An arginine stood out at this site, set between a histidine and a phenylalanine in a loop of the target, a bacterial deacetylase of the ChbG/HpnK family. The binder was a helical minibinder of 67 residues.

Target sequence: MLIVTIDLDWACEPAIDYTLRVMEELQVPVTVFATHHSAAVESRAENLEVGLHPYFGGNDSSHGSTIQQVVEHVMGIPHNLKAFRCHRFAGSNETDTAMLDAGMTISSNVCTDLEMIPPFRNRSGLLEVPIFMEDGGYLHRGHSLRGTSQLNRALQADGIKVLLLHPMHFALNTPHFDFMVNIKKRLSRTEWTGLSSRTLQDLRWHERGIADLLIDILKQTRNADFATVGDITAAAGAAPSQTLTFRRRA

Starting binder: SDEEKIKEIIDKIVREYAPILDLEIQKNFNFVFEEVLKEVRKQGFKVDEDDLYDELMVIEAKVREEE

In silico complex, binder last:
């Protein structure tokens, strides 16, 4: 099963819209983790799975400087899935408890490097959905944009593979980590969130980049082998002490 | 410049921890980031955390490649 997830990370609306349009064109269901109110996300609310992307970053966080301020802020963002993923995966026992008390039941905060780990119940009582491949992390580790033997073997094997995409990496087709860092250094946060479709196209990498690899993976996957975070956690949530078992889609 | 001094702090801390922690493990990377953030703020620099995190990722990758 391939599970496509998208962390908005305050990306500009044209990048979010582009990313979602490509997924729609490829008939790939997705789970979005939202940092903010996005017209691109909200216009799709009837057919889009939406969880939350809290930023527990102290005084630098636009979500708030305390755990409770961050929780209050993100719970006000439109969502239809009781799932969260912390910005930079910066969660703790205290943040897990706060999100659980607010009604969240699913955490997606454990990154691997191309290792398949099934969902599991963590010590806070949240159902953890580990991340198999994150686009920024893939680039940072210097993995080939044509794939690796480990990636290819995992994609052919049974098991849950959660992909994490960022709209800005996808829209700009990031070829290596320094590319994105250099763009971010030239832009304020306001300029970043306000980028136009034309500016994105002008900045976009035109050779092979991370979006090309991700699209290759998506095109190689049968439609029946896609699921969402909601699909796999609904199957897993039947009993508190049950060993997690996943059924093949019909 | 402040940017050069911040990069020097990051490089020093990365070289201190890289022999004893696997920085490709997210938990260890985040631990090193918190140490960097503490030292940068202790020295009086004002930084955006996401910009600092990105700079740590760049420097860590360069140090790893040298090995």
């Amino acid at each position: 099963m391939l599970i496509v997830t998208i962390d908005l990370d305050w990306a500009c609306e044209p990048a979010i819209d582009y990313t979602l349009r490509v997924m729609e064109e490829l008939q790939v269901p997705v789970t979005v983790f939202a940092t903010h109110h996005s017209a691109a996300v909200e216009s799709r609310a009837e057919n889009l799975e939406v969880g939350l992307h809290p930023y527990f970053g102290g005084n630098d966080s636009s979500h708030g400087s305390t755990i409770q301020q961050v929780v209050e802020h993100v719970m006000g963002i439109p969502h239809n899935l009781k799932a969260f993923r912390c910005h930079r995966f910066a969660g703790s026992n205290e943040t897990d408890t706060a999100m659980l008390d607010a009604g969240m039941t699913i955490s997606s905060n454990v990154c691997t490097d191309l290792e398949m780990i099934p969902p599991f119940r963590n010590r806070s009582g949240l159902l953890e959905v580990p991340i198999f491949m994150e686009d920024g992390g893939y680039l940072h580790r210097g993995h080939s944009l044509r794939g690796t033997s480990q990636l290819n073997r995992a994609l052919q094997a049974d098991g849950i593979k959660v992909l994490l995409l960022h709209p800005m990496h996808f829209a700009l087709n990031t070829p290596h980590f320094d590319f994105m860092v250099n763009i971010k250094k030239r832009l304020s946060r306001t300029e970043w969130t306000g980028l136009s479709s034309r500016t994105l196209q002008d900045l976009r990498w035109h050779e092979r980049g991370i979006a090309d690899l991700l699209i290759d993976i998506l095109k190689q996957t049968r439609n029946a082998d896609f699921a969402t975070v909601g699909d796999i956690t609904a199957a897993a949530g039947a009993a508190p002490s049950q060993t997690l078992t996943f059924r093949r889609r019909a | 410049s402040d940017e050069e001094k911040i990069k020097e702090i990051i490089d020093k801390i990365v070289r201190e921890y890289a022999p004893i922690l696997d920085l490709e493990i997210q938990k260890n990377f985040n631990f090193v980031f918190e140490e960097v953030l503490k030292e940068v703020r202790k020295q009086g620099f004002k930084v955006d955390e996401d910009d600092l995190y990105d700079e740590l990722m760049v420097i860590e990758a360069k140090v790893r490649e040298e090995e």

Nothing was measured at the bench; every structure and outcome here was computed. The starting binder had no reliably predicted placement on the target, and it served as the current lead until a variant bettered it.

The first step was M57->E, in the binder's third helix, where the methionine had no assignable target partner. When introduced into this binder, the substitution was predicted to impair binding. The variant could not be placed reliably either, so no contact explained why a carboxylate did worse than a flexible hydrophobic side chain. M57 stayed.

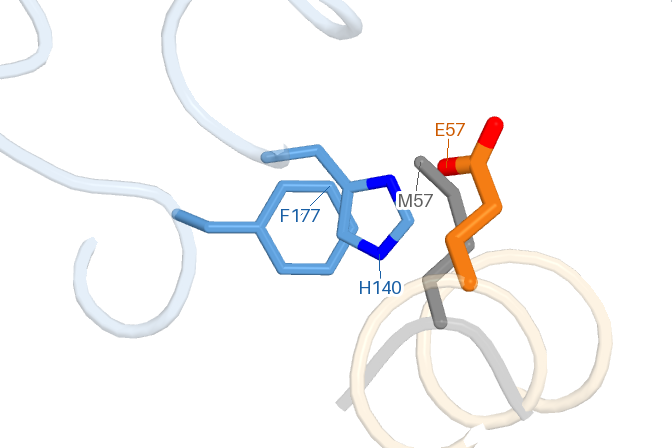
The binder's M57->E substitution, with the old side chain in gray, the new one in orange, and target residues H140 and F177 in blue. Dashes in these pictures mark polar contacts in a single prediction; the text goes by what most predictions agree on, which may be fewer bonds.

Next came A61->G, a turn further along the same helix, again with no known contact for the old residue. It was best thought of as a downgrade to predicted binding, and it was dropped. The placement remained uncertain. Glycine generally destabilizes a helix relative to alanine, which may have been the cost.

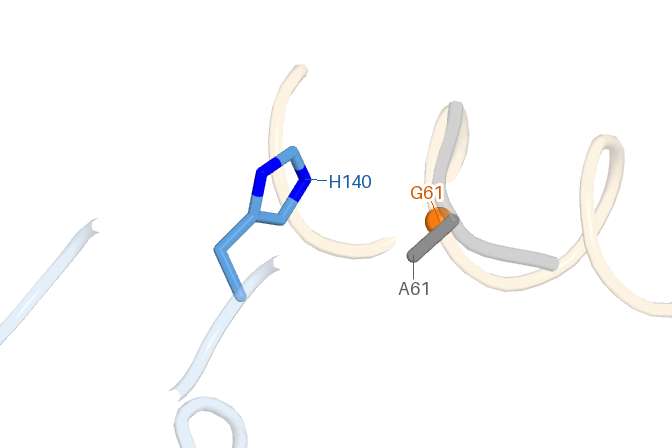
The binder's A61->G substitution, shown with target H140.

The third step, V58->F, exchanged a small branched side chain in the third helix, its partners undefined, for an aromatic ring. If the binder took this on, its engagement with the target was expected to be impaired. No dependable binding mode emerged, so there was no telling whether the extra bulk was responsible. The valine was kept.

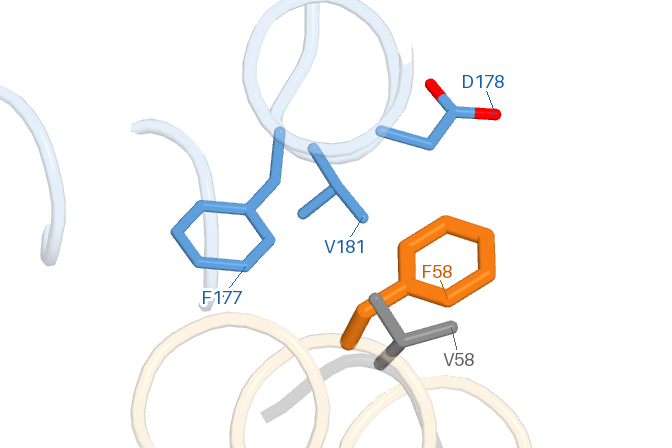
The binder's V58->F substitution, with target F177, D178 and V181.

D54->F put the same ring a turn earlier, in place of an aspartate with no established contacts. The predicted consequence was weakened binding, and D54 was retained. Trading a charge for hydrophobic surface had not settled the binder anywhere, and the cause of the loss remained open.

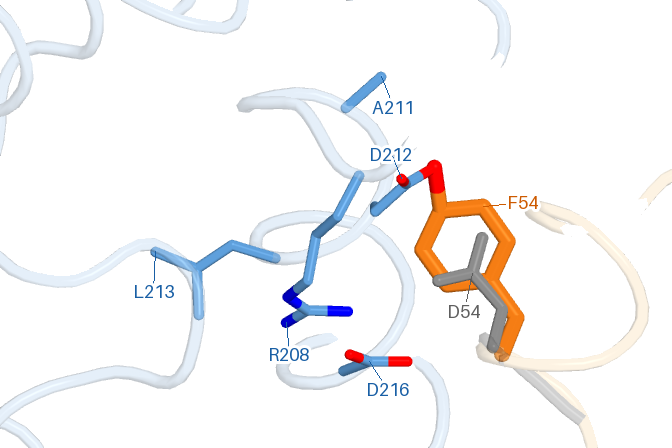
D54->F, with the old binder laid onto the new pose, beside target R208, A211, D212, L213 and D216.

The fifth step returned to the third-helix alanine, still without a known partner, with A61->D. Once introduced, it impaired binding in the model, and the binder's position stayed unresolved. Aspartate, like glycine, is a poorer helix former than alanine, so a less stable helix would fit both results at this position. The alanine remained.

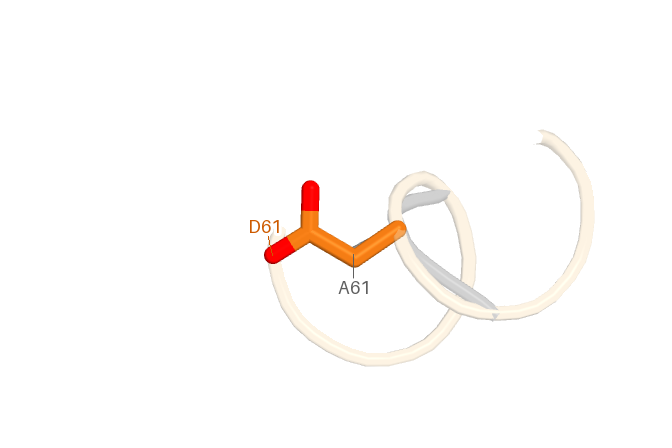
A61->D, with the old binder laid onto the new pose and no target residue near enough to draw.

D50->S replaced an aspartate early in the third helix, whose contacts could not yet be read, with a small neutral hydroxyl side chain. This amounted to a downgrade in computed binding. The variant offered no trustworthy interface from which to draw a reason, and the starting sequence was still the current lead.

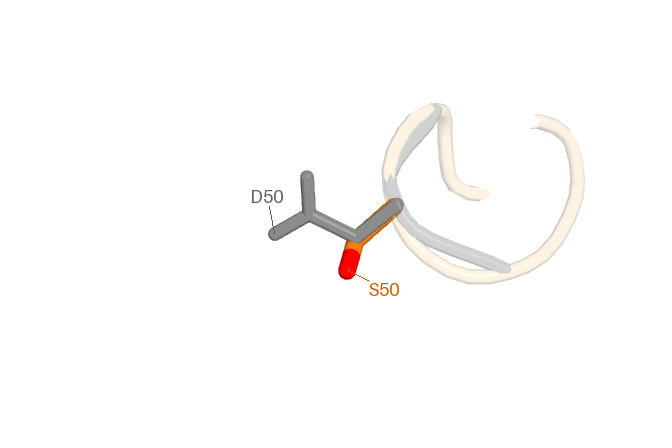
D50->S, with the old binder laid onto the new pose and no target residue within drawing range.

The seventh step, E49->Q, changed the neighboring glutamate, also without defined contacts, to its amide. With this substitution, the binder's engagement was predicted to be enhanced, and the variant became the current lead. There was now a credible complex, in which Q49 lay against target D60 and hydrogen-bonded to D60, to the backbone of target G57, and to R88, the target's loop arginine. Glutamine has much the same reach as glutamate, but it is uncharged and can donate hydrogen bonds as well as accept them. That probably suited a spot where an acid and a base sat together, since a glutamate drawn toward R88 would also have been repelled by D60.

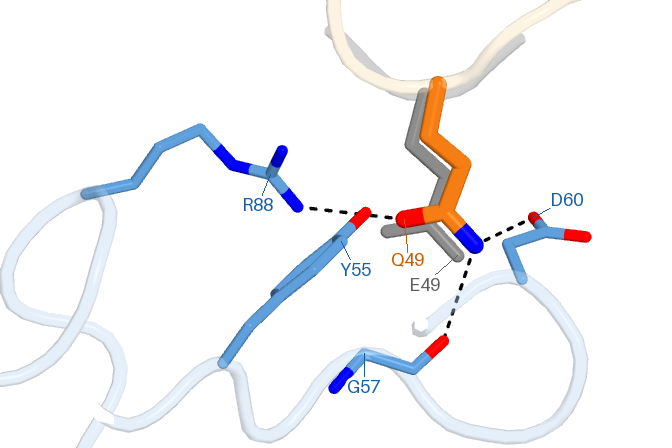
The binder's E49->Q substitution, with target Y55, G57, D60 and R88.

On that background, the eighth step combined E24->D and D50->N. E24, in a binder loop, hydrogen-bonded through its backbone to target R141 while holding its charge near the target's acidic D113. D50 hydrogen-bonded to target H87 and formed a salt bridge with R88. The modelled consequence was greatly weakened binding, and the pair was discarded. The binder no longer had a definite placement. Asparagine cannot form a salt bridge, which made D50->N a plausible culprit, but the shorter acid at position 24 could also have contributed.

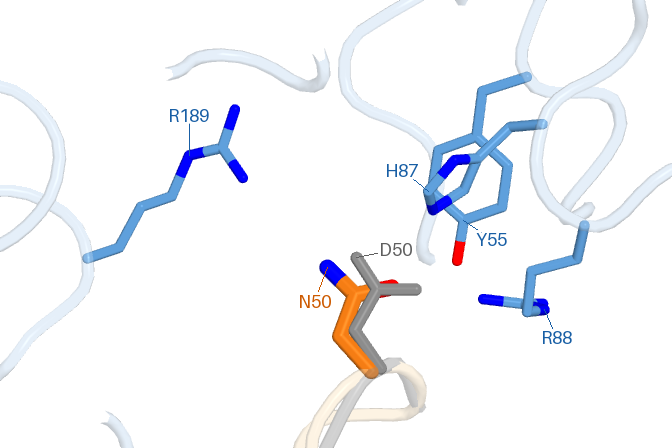
D50->N, with the variant laid onto the earlier design's pose, among target Y55, H87, R88 and R189.

D50->Q then altered only the aspartate that engaged target H87 and R88. Introduced into the current lead, it was predicted to impair binding severely, and the complex again became uncertain. Serine, asparagine and glutamine had all removed this charge, and all had appeared in poorer designs. The simplest inference was that the target's R88 called for a carboxylate here, and that a neutral polar group was no substitute. D50 stayed.

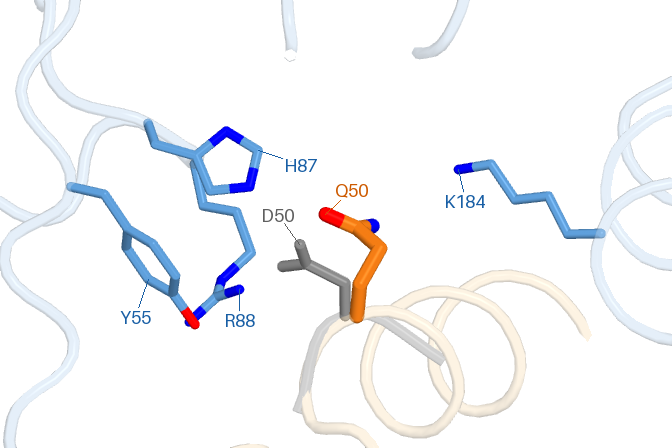
D50->Q, with the variant laid onto the earlier design's pose, among target Y55, H87, R88 and K184.

The tenth step paired Q49->V with K62->Y, both in the third helix. Q49 held the hydrogen bonds to target G57, D60 and R88, whereas K62 made no consistent contact. The pair counted as a large downgrade to predicted binding and was not kept. The binder lost its defined position. A valine side chain is short and cannot hydrogen-bond, so losing the glutamine's network was a likely cause, although the tyrosine's share could not be separated out.

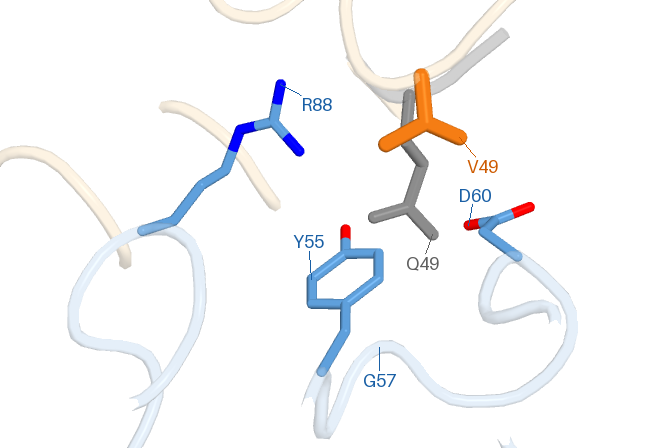
The binder's Q49->V substitution, with target Y55, G57, D60 and R88.

E3->K reversed a charge in the binder's first helix, where the glutamate formed a salt bridge with target K185. If the binder adopted it, engagement was expected to suffer. No reliable placement remained, perhaps because lysine facing lysine turned an attraction into a repulsion. The current lead kept E3.

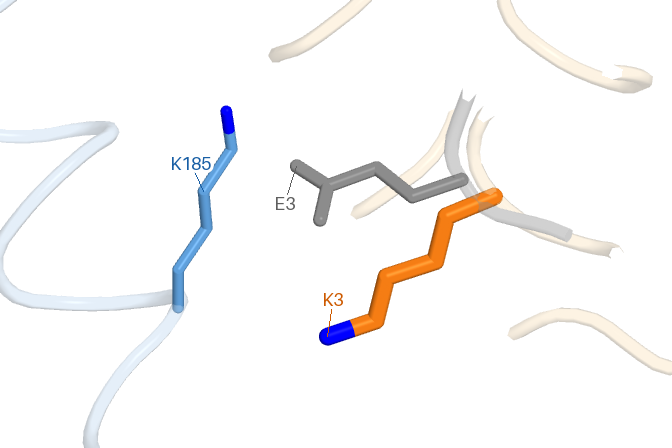
The binder's E3->K substitution, shown with target K185.

The twelfth step was E24->Q, at the loop glutamate whose backbone bonded to target R141 and whose charge lay close to target D113. The predicted consequence was greatly strengthened binding, and this became the current lead, carrying both Q24 and Q49. The backbone bond to R141 survived and the close pairing of acids was gone. Elsewhere, binder F29 came to rest on target H140, binder N30 hydrogen-bonded to the backbone of R88, and binder A61 met target F177 as M57 left it. Relief of repulsion probably let the binder seat itself better. The aspartate tried earlier at position 24 had kept the negative charge, which was consistent with this reading.

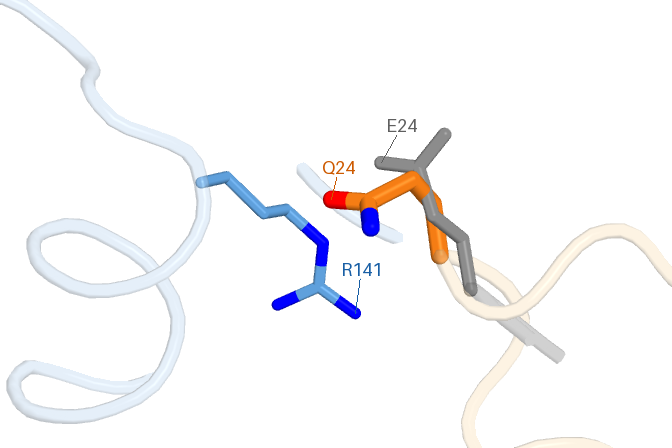
The binder's E24->Q substitution, shown with target R141.

N30->G removed the second-helix side chain that reached the backbone of target R88. When introduced, it impaired modelled binding, so N30 was retained. Glycine made no lasting contact. Binder Q26 gained a hydrogen bond to the backbone of target C111 and M57 returned to target F177, but binder F29 left H140, and V58 and A61 both came off F177. The asparagine may have helped hold the binder in register, though a helix loosened by glycine could also account for the result.

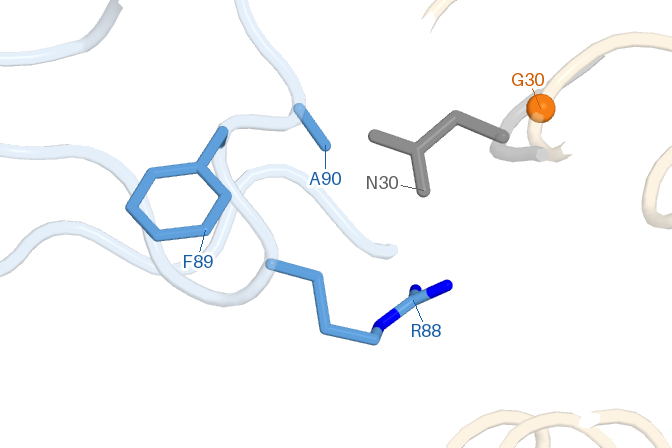
The binder's N30->G substitution, with target R88, F89 and A90.

The fourteenth step brought Q49->M and E60->H into the third helix. Q49 was hydrogen-bonded to target G57, D60 and R88, and the binder's E60 to target H140. Together they were a large downgrade to computed binding, and neither was carried forward. Methionine still lay against target D60 and bonded to R88 through its backbone, but the side-chain hydrogen bonds were gone, and H60 only grazed H140. Binder Q24 gained packing against R141, N30 lost its bond to R88, and M57 replaced A61 on F177. As with valine, a nonpolar residue at position 49 seemed inadequate, though neither was tested alone.

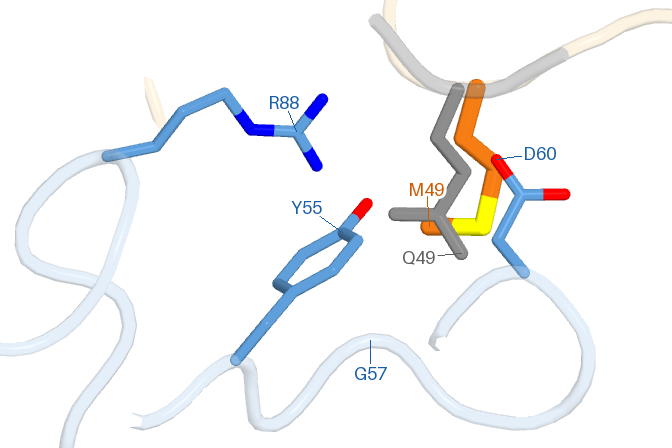
The binder's Q49->M substitution, with target Y55, G57, D60 and R88.

D11->E and R41->K came together in the next step, each preserving its charge. D11, in the first helix, had no regular target partner, while R41, in the second, formed a salt bridge with target D60. With both in place, the binder's engagement was predicted to be badly impaired, and the current lead stood. K41 still bridged to D60, and E11 found no partner. The changes lay further off: binder D50 gained a salt bridge with target R189, D54 shifted its packing from target V181 to F177, and M57 touched F177 while V58 and A61 lost it. The third helix appeared to have shifted, for reasons the local contacts did not reveal.

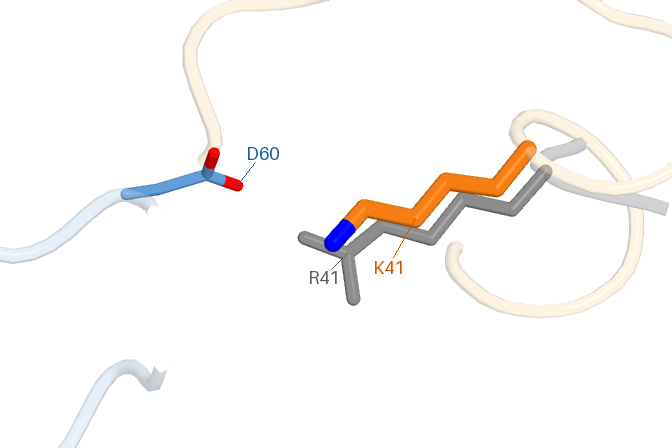
The binder's R41->K substitution, shown with target D60.

The sixteenth step made D11->E alone, lengthening the first-helix aspartate that had no persistent contact with the target. The computed consequence was weakened binding, and D11 was kept. Glutamate also stayed out of contact, yet M57 again replaced A61 on target F177, so any effect was presumably indirect. Because this loss was smaller than that of the pair, R41->K had probably added a cost of its own despite keeping its salt bridge.

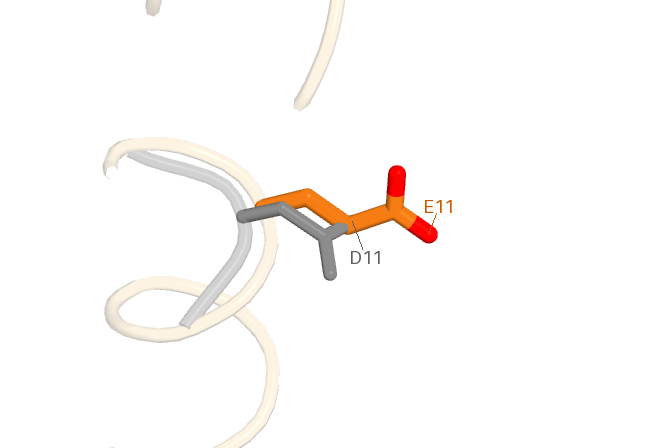
The binder's D11->E substitution, with no target residue close enough to be shown.

The seventeenth step combined K12->A in the first helix with E35->L in the second. Neither old residue touched the target consistently. Introduced together, they were predicted to improve binding, and the variant became the current lead. The new side chains made no regular contacts either. Binder K7 was no longer close to the like charge of target K185, although binder D48 now approached the like charge of target D60. Alanine and leucine both favor helices and may have steadied the fold, but the contacts did not clearly explain the gain, and neither substitution could be credited alone.

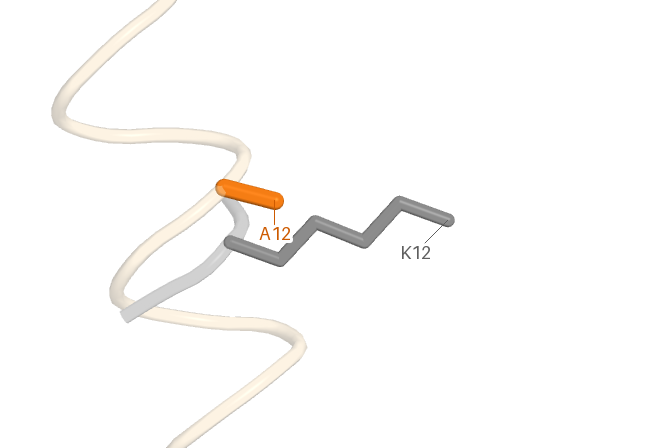
The binder's K12->A substitution, with no target residue near enough to appear.

That design was the best of the run. It carried K12->A, E24->Q, E35->L and E49->Q, had a confidently modelled interface, and was predicted to bind far better than the start.

Final binder: SDEEKIKEIIDAIVREYAPILDLQIQKNFNFVFELVLKEVRKQGFKVDQDDLYDELMVIEAKVREEE

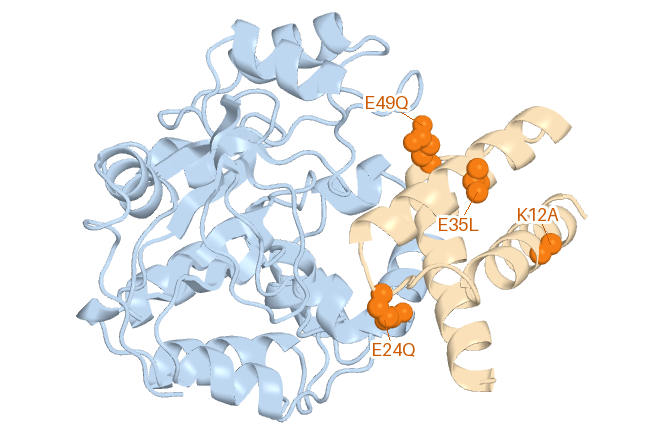
The whole final complex, with the target in pale blue, the binder in pale orange, and the side chains that differ from the start as orange spheres.

What the predictions favored was a close polar match around target R88. That meant a neutral amide at binder position 49 to link G57, D60 and R88, an aspartate at 50 for H87 and R88, and an asparagine at 30 for the arginine's backbone, with binder Y53 resting against R88. At position 24, near target D113, they strongly preferred glutamine to an acid. Binder acids had a place opposite the target's bases, with D48 at R189, D54 at K184 and E55 at K185.

The rest of the modelled interface used compact nonpolar residues, V58 and A61, on the target's F177 and V181 patch. Binder Q26 lay against target F89 and C111, while F29 and M57 packed against target H140, and E60 and R64 hydrogen-bonded to it. From the twelfth step on, every poorer variant had lost the contact between A61 and F177, though that may have been a symptom rather than a cause. The predictions argued against neutralizing D50, reversing the charge of E3, putting glycine at 30 or 61 and, less directly, making position 49 hydrophobic. They also gave no reason to assume that a charge-preserving swap, as at D11 or R41, would be harmless.